The target is the putative bacterial ABC transporter ATP-binding protein FbpC.

Target sequence: MFLNVESVSVRYGHRTARAAVDAVSIGLAAGEIGVLLGPSGCGKTSLLRAVAGLERAAAGRITMAGRTLSDAAAGLHLAPETRRVGMVFQDYALFPHLTVAENVGFGLKALPRAEREARIAAMLALVGLGHAARRAPHQLSGGQQQRIALARALAPRPELLLLDEPFSSLDADLRESLAQELRTILKDSGTTALLVTHDQLEAFALGDVVGVMHDGRLEQWADPYTLYHRPASRFVAGFIGHGVFAPARVAADGGRPALQTPLGALAGTAECPLPGAFPGDDCELLLRADDVVHDDTSPVKACIERKAFRGAEFLYTLRLAGGERLLAHVPSHHDHAIGEWIGIRAEVDHLVTFPREAAR

Starting binder sequence: RKDDDDDEFDKVDIKDLERLLKRIQKNFDDDDTKYYVVKYAQKVKEQGDEELIKFLKEIIRLAIEEADDPEYKEFYEQIFLDVFFF

A model of the two together, with the target as the first chain:
């Protein structure tokens, strides 16, 4: 592993109930892009800052390219400026009194003038802003400022690039395309990167490996496909995508094992066998909005409690007769009223189940 | 706004940095303060004086510790990472 984070903890203030980061382990290969995802306050920024050396690790060890950056047990904390990392902060932190070219070349003053000017030009070309070299930051859009911050961070040829919510100040419709563009830039430069975001679309567009964090702990560290289709915990399953949980039980249906759900009996497949190891055979079934379809012929009816227009489809919040709530995507040309009961059925390729959680 | 005047600026000494520290303590989100921080960081690094570098690093570290505003904190952290990268 090029970057190795080993059981790292970060604490602020007292040693009371919970660390901001609690024994998190991640690794990145050279040229790999890792993304930390999770709700606000889950510890993802604190972990990123610990890798940068801007926060001390209370426990654990961080190594990069065979060098130890942090080792809490040994009392080792390499100063941030010696770690050979670049950083793009959430607010970009561009120097407002410097031109675009001066921002990008800020850390290059030790280079000969000709080499510095060539590097600045190359970095501006890389981010598609070669024509903007003499402009001031305030003359640029947020997306252009983000690209200048990226160019500045890459200019000194860091061994690792760290990005803290680099798209958070941009329009939501631009974030996925900019994440794809950033991925291309990083891959073309061969740069290893660790990025923090709360946006799943950014994470899946950008990351080779994605980690889901919750309450200071890492729930899963896997490629996007595995996070989505094989979530390691109930939290990941509910956090990724538009997922809800339905109560379920493994029981016989016509003499054959089936998963009994509020939507009817669901059969297992060879790729996704029925769960059989839960106490009392009780479990929870993950149902995403795409797993529930409108079907006028179904005996299972649900009441529309909320609907949200998404363009080509509605996102419905449905309530079953038993009180269970589900989500469904329905094509927008099928516009049903709030309070209307419609037929629904489950349409799932794979059954993702978890043990029944205790009532709170 | 004159780029040529910046190239002719005199050497930065300990008294300049002491004034910078007082300015940061009084009004650390001021545009003029940010201007001097960037200018002095570049000059001190060019001069190569280890004692001035150490003092400037401490000034920036104190500014980071005192910052309530994330944007202000990130400004000083970016200077720390970019100027002192090596």
């Amino acid at each position: 592993m090029f970057l190795n984070v080993e059981s790292v903890s970060v604490r602020y203030g007292h040693r009371t109930a919970r660390a901001a980061v609690d024994a998190v382990s991640i690794g990145l290969a050279a040229g790999e892009i890792g993304v930390l995802l999770g709700p606000s306050g889950c510890g993802k920024t604190s972990l990123l800052r610990a890798v940068a050396g801007l926060e001390r690790a209370a426990a654990g060890r961080i190594t990069m390219a065979g060098r130890t950056l942090s080792d809490a047990a040994a009392g080792l904390h390499l100063a941030p400026e010696t770690r050979r990392v670049g950083m793009v902060f959430q607010d970009y932190a561009l120097f407002p009194h410097l031109t675009v070219a001066e921002n990008v070349g800020f850390g290059l003053k030790a280079l000969p003038r000709a080499e510095r000017e060539a590097r600045i030009a190359a970095m501006l070309a890389l981010v598609g802003l070669g024509h903007a070299a003499r402009r001031a930051p305030h003359q640029l859009s947020g997306g252009q400022q983000q690209r200048i911050a990226l160019a500045r961070a890459l200019a000194p040829r860091p061994e690792l690039l760290l990005l803290d919510e680099p798209f958070s100040s941009l329009d939501a419709d631009l974030r996925e395309s900019l994440a794809q563009e950033l991925r291309t830039i990083l891959k073309d430069s061969g740069t290893t990167a660790l990025l923090v975001t709360h946006d799943q679309l950014e994470a899946f567009a950008l990351g080779d490996v994605v980690g889901v964090m919750h309450d200071g702990r890492l729930e899963q560290w896997a490629d996007p496909y595995t996070l989505y289709h094989r979530p390691a915990s109930r939290f990941v399953a509910g956090f990724i995508g538009h997922g809800v949980f339905a109560p379920a039980r493994v029981a016989a249906d016509g003499g054959r094992p089936a998963l009994q759900t509020p939507l009817g009996a669901l059969a297992g497949t060879a790729e996704c066998p029925l769960p059989g190891a839960f106490p009392g055979d009780d479990c929870e079934l993950l149902l995403r909005a795409d797993d529930v379809v409108h079907d006028d012929t179904s005996p299972v009816k649900a009441c529309i409690e909320r609907k949200a227009f998404r363009g080509a489809e509605f996102l419905y919040t449905l309530r079953l007769a038993g009180g269970e709530r589900l989500l469904a995507h329905v094509p927008s040309h099928h516009d049903h009223a709030i309070g209307e009961w419609i037929g629904i059925r489950a349409e799932v390729d794979h059954l993702v189940t978890f043990p029944r959680e205790a009532a709170r | 706004r004159k780029d040529d005047d910046d190239d002719e600026f005199d050497k930065v000494d300990i008294k300049d940095l002491e004034r910078l520290l007082k300015r940061i303590q009084k009004n650390f989100d001021d545009d003029d303060t940010k201007y001097y921080v960037v200018k002095y960081a570049q000059k001190v690094k060019e001069q190569g004086d280890e004692e001035l570098i150490k003092f400037l690093k401490e000034i920036i570290r104190l500014a980071i510790e005192e910052a309530d505003d994330p944007e202000y904190k990130e400004f000083y952290e970016q200077i720390f990472l970019d100027v002192f990268f090596f």

Nothing here is measured: all structures and outcomes are computed predictions.

## Mutant 1: E74H

Problem: Is the binder substitution E74H positive, negative or null for affinity?

Solution: Strongly positive, by prediction. In helix 4, E74 rests against target F89 and hydrogen-bonds to the backbone of D91, but its negative charge lies near target D91 and D164. H74 keeps the F89 contact and both touches and hydrogen-bonds to D91. Relief of charge repulsion probably explains the gain, which comes despite a lost salt bridge from binder E46 to target K109. This mutant becomes the template, the best design so far, on which the next is built.

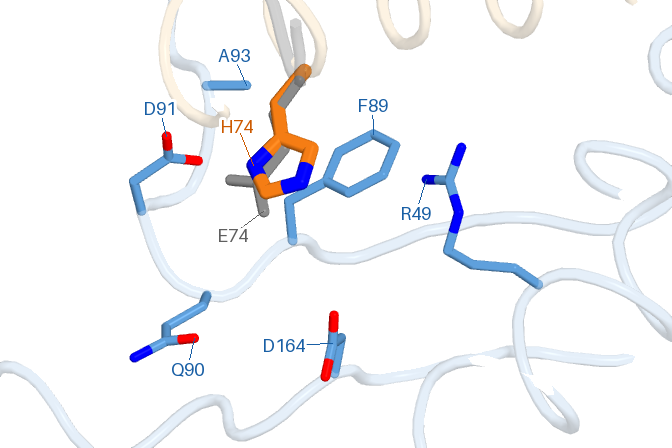
E74H near target F89, D91 and D164, with the old side chain gray, the new one orange and target residues blue. The close-ups each come from a single predicted structure, whose polar contacts are dashed; the text follows the consensus of the predictions, so the two can differ.

## Mutant 2: F75Y

Problem: I am considering ordering the F75Y mutant. Does it bind better or worse than the template?

Solution: Better; predicted binding improves. Binder position 75, in helix 4, lies against target F95 with either ring. Tyrosine adds a hydroxyl, but no new hydrogen bond appears, so the contacts leave the gain unexplained. Y75 joins the template.

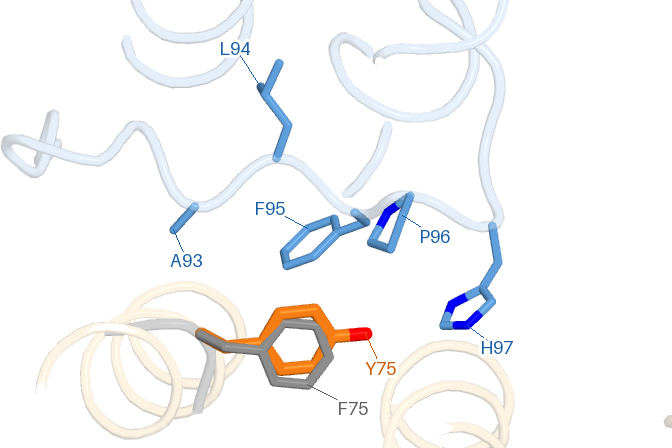
F75Y beside target A93, L94, F95 and P96.

## Mutant 3: I79F

Problem: How would you describe the impact of I79F on binding?

Solution: Negative, according to the prediction. Both side chains touch target F95 and F106 from helix 4. Elsewhere, binder D82 loses F106, while E46 regains target K109 and L81 regains target F89. The larger, rigid ring finds no new partner and may fit this spot less well than an aliphatic chain. The template keeps I79.

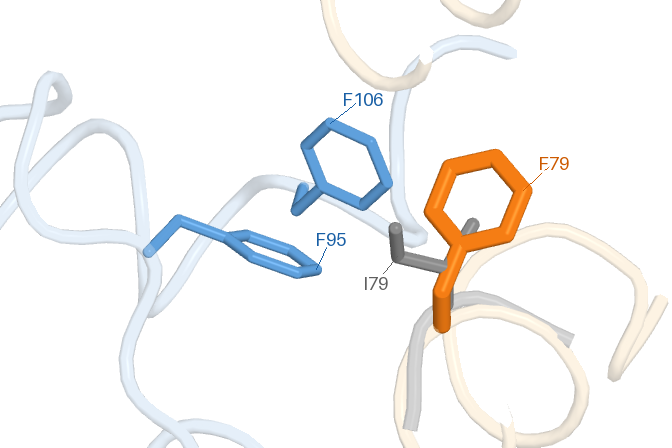
I79F with target F95 and F106.

## Mutant 4: K34L, Q42M, F80L, D82E

Problem: My colleague thinks that K34L, Q42M, F80L and D82E together weaken binding. Is that true?

Solution: No, this mutant is predicted to bind more strongly. In binder helix 2, K34 only grazes target H97, whereas L34 settles against P96. M42 gives up the glutamine's hydrogen bond to the target F106 backbone, but adds L98 to its contacts with F106 and K109. In helix 4, L80 touches target P80 as well as E81, and E82 stays on F106 without the aspartate's salt bridge to R152. Binder Y75 also reaches target A93 and P96.

Fuller coverage of the target's hydrophobic loop plausibly helps, though no single substitution can be credited. All four enter the template.

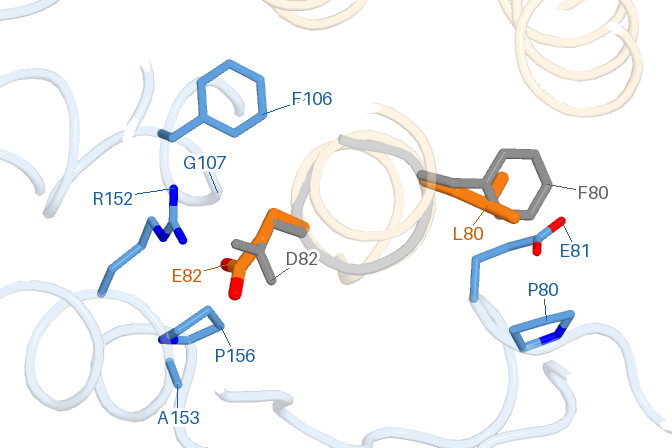
D82E and F80L among target P80, E81, F106 and R152.

## Mutant 5: D31E, E71D, L81E, F85W

Problem: How do D31E, E71D, L81E and F85W together rate for affinity?

Solution: Strongly negative, by prediction. Binder E31 makes fuller contact with target H97, but D71 brings like charge close to target D91, which E71 hardly reaches. In helix 4, L81E keeps target P80 and loses M87, putting a carboxylate in a greasy spot. F85W keeps target R84, P156 and P158 but loses V85 and R157, and binder L34 leaves P96. Repulsion and poorer hydrophobic packing are likely causes, with their shares unknown. The template is unchanged.

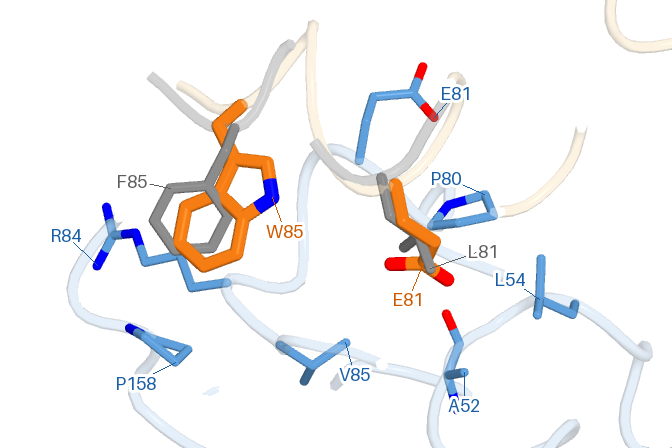
F85W and L81E near target P80, R84, V85 and P158.

## Mutant 6: E71K, Q78I, E82M, F85M

Problem: Before I order it, does the mutant with E71K, Q78I, E82M and F85M bind better or worse than the template?

Solution: Neither; predicted binding is about the same. Binder K71, like E71, only skims target D91. I78 replaces a hydrogen bond to the target M87 backbone with nonpolar contact, keeping F89, F95 and R152. M82 trades target F106 for G107, R152 and P156. M85 retains only R84 of the phenylalanine's broad patch, and binder L34 loses P96. Gains and losses may cancel, and none of the four is kept.

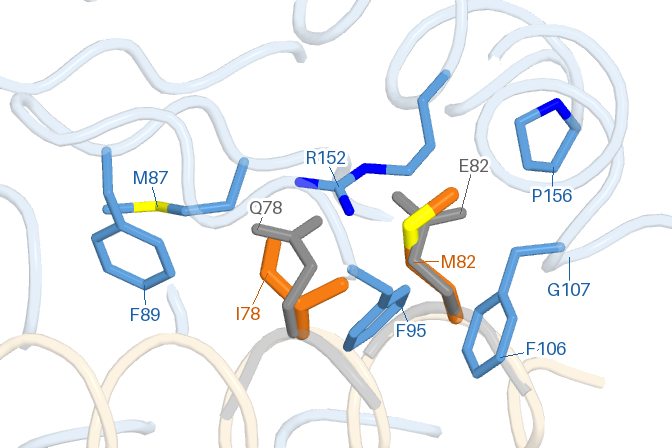
Q78I and E82M among target M87, F89, F95, R152 and P156.

## Mutant 7: D31G, E82M, F85L, F86N

Problem: What impact do D31G, E82M, F85L and F86N have on binding?

Solution: A negligible one, most likely, by prediction. Where binder D31 brushes target H97, G31 hydrogen-bonds to it through the backbone. M82 keeps target F106 and adds R152 and P156. The terminal F86 has no stable partner, whereas N86 uses its backbone to bond with target E81 and R84. However, L85 holds only R84 and P156, and binder L34 again loses P96, which may offset the additions. The template stays.

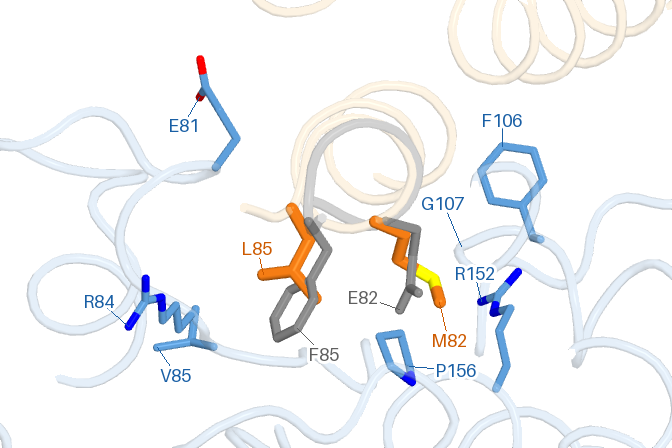
F85L and E82M near target R84, F106, R152 and P156.

## Mutant 8: Q78A

Problem: A colleague expects Q78A to bind more poorly than the template. Do you agree?

Solution: No, predicted binding is comparable. Binder A78 still touches target F89 and F95, but loses R152 and the hydrogen bond to the M87 backbone. Those glutamine contacts therefore seem to add little net benefit, perhaps because burying an amide has its own cost. The template keeps Q78.

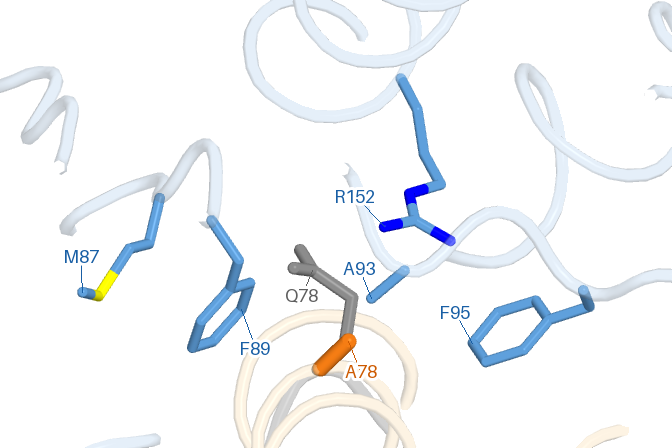
Q78A with target M87, F89, F95 and R152.

## Mutant 9: K57H

Problem: Would you rate K57H as positive, negative or null for affinity?

Solution: Null, as far as the prediction goes. In binder helix 3, H57 remains against target E81, with a hydrogen bond replacing the lysine's salt bridge. Binder L34 loses target P96, and F85 loses V85. The bridge appears dispensable, possibly because binder R61 also pairs with E81. K57 remains in the template.

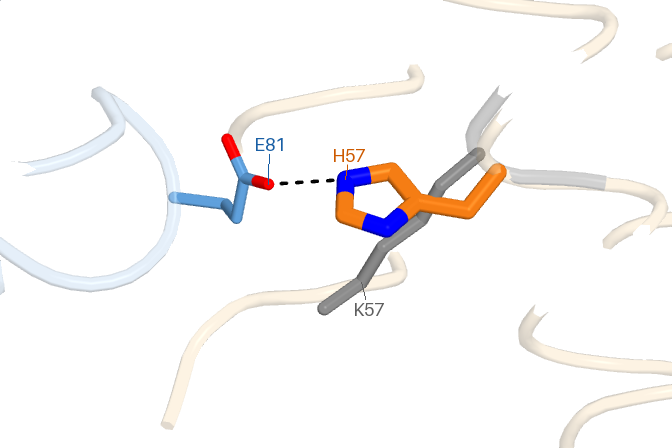
K57H beside target E81.

## Mutant 10: E46K, R61E, E77K, E82P

Problem: If I order the mutant with E46K, R61E, E77K and E82P, should I expect better or worse binding?

Solution: Far worse, by prediction. The mutant cannot be placed reliably on the target, so only the old contacts offer clues. Binder R61 and E77 form salt bridges with target E81 and R49, and reversing their charges would oppose both partners. E46 lies at the fringe of target K109 and R116, where lysine would also meet like charge. Proline at 82, in place of a contact with target F106, could distort helix 4. Any of these may contribute, and none is kept.

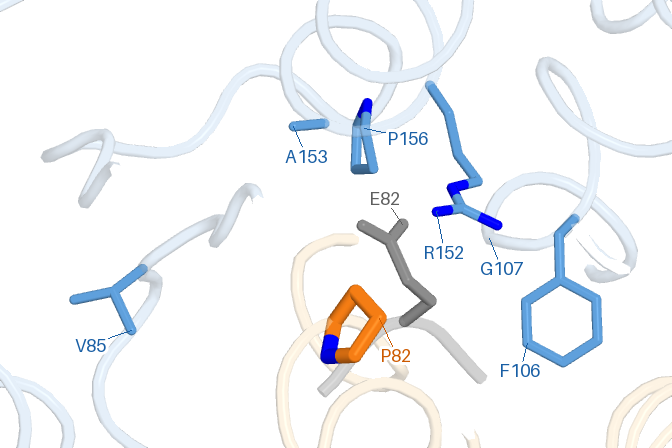
E82P near target F106, G107 and R152.

## Mutant 11: K45V, Q78S, F84G, F86Q

Problem: How would you describe the combined effect of K45V, Q78S, F84G and F86Q?

Solution: Positive, according to the prediction. Binder K45, in helix 2, hardly meets target K109, while the uncharged V45 lies against it. The previously unengaged position 86, now glutamine, touches target G107 and A110 and hydrogen-bonds to the backbone of K109 and A110. S78 retains only target F95, and G84 largely gives up the phenylalanine's contact with E81. Elsewhere, binder E82 gains target R152, while V38 loses F106, L81 loses M87 and K57 loses its salt bridge.

The new grip around target K109 is a plausible source of the gain, though it is not tested alone. All four substitutions enter the template.

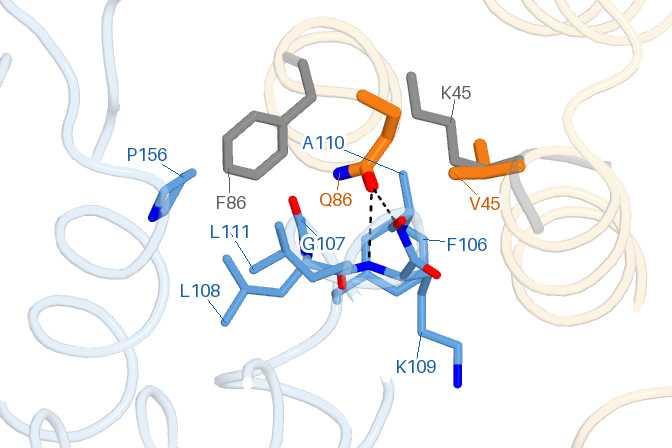
F86Q and K45V beside target G107, K109 and A110.

## Mutant 12: E82D

Problem: Is my colleague correct that E82D weakens binding?

Solution: No, modelled binding is similar. The shorter binder D82 keeps target F106 and G107 but loses its contact with R152, which thus seems to matter little here. This also casts doubt on D82E as the driver of the gain in mutant 4, although the background has changed. The template keeps E82.

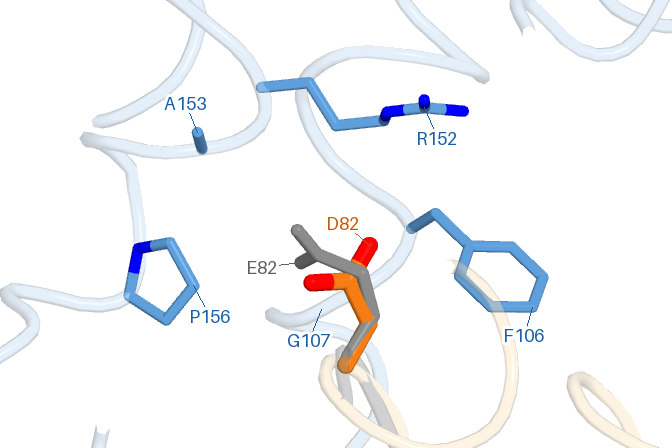
E82D with target F106, G107 and R152.

## Mutant 13: I79L

Problem: Is I79L positive, negative or null for affinity?

Solution: Null, by prediction. Binder L79 touches target F95 and F106 just as isoleucine does. Binder V38 gains target H97, while D31 loses its hydrogen bond to H97, Y75 loses F95 and Q86 loses some contact with A110. Alongside I79F, this suggests that the site accepts either aliphatic shape more readily than a ring. I79 stays.

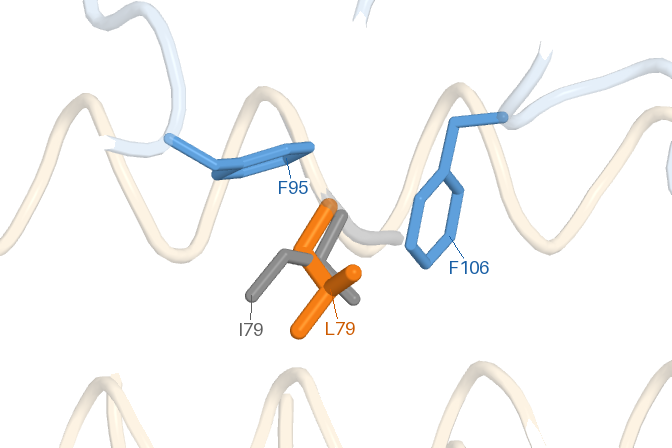
I79L with target F95 and F106.

## What this target favors

The best design is mutant 11, which is predicted to bind far better than the start. It carries K34L, Q42M, K45V, E74H, F75Y, Q78S, F80L, D82E, F84G and F86Q.

Final binder sequence: RKDDDDDEFDKVDIKDLERLLKRIQKNFDDDDTLYYVVKYAMKVVEQGDEELIKFLKEIIRLAIEEADDPEYKHYYESILLEVGFQ

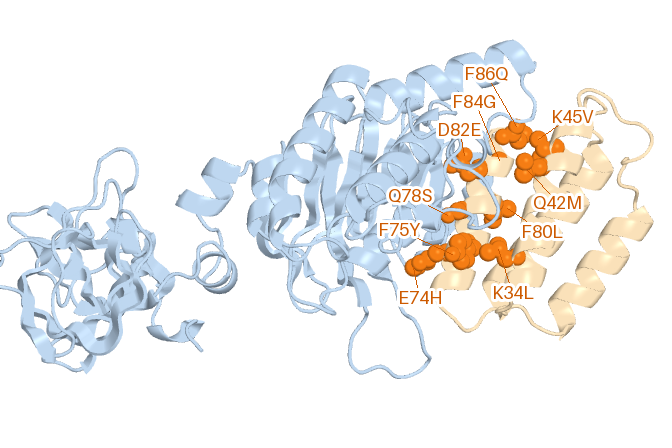
The final complex, with the target pale blue, the binder pale orange and side chains that differ from the start as orange spheres.

The predictions favor hydrophobic cover for the target loop from F95 to F106, supplied by binder L34, Y35, V38 and M42 in helix 2 and Y75 and I79 in helix 4. Single substitutions support histidine over glutamate at 74, beside target D91, tyrosine over phenylalanine at 75, and isoleucine or leucine at 79.

With support only from combined substitutions, they also favor nonpolar L81 and F85 against target P80, V85 and P158, and V45 and polar Q86 around target K109. Binder R61 and E77 offer complementary charges to target E81 and R49. Positions 57, 78 and 82 tolerate some variety.

The predictions argue against acidic side chains close to target D91 and phenylalanine at binder position 79. Less certainly, they disfavor charge at 81, tryptophan at 85, reversed salt bridges and proline within helix 4.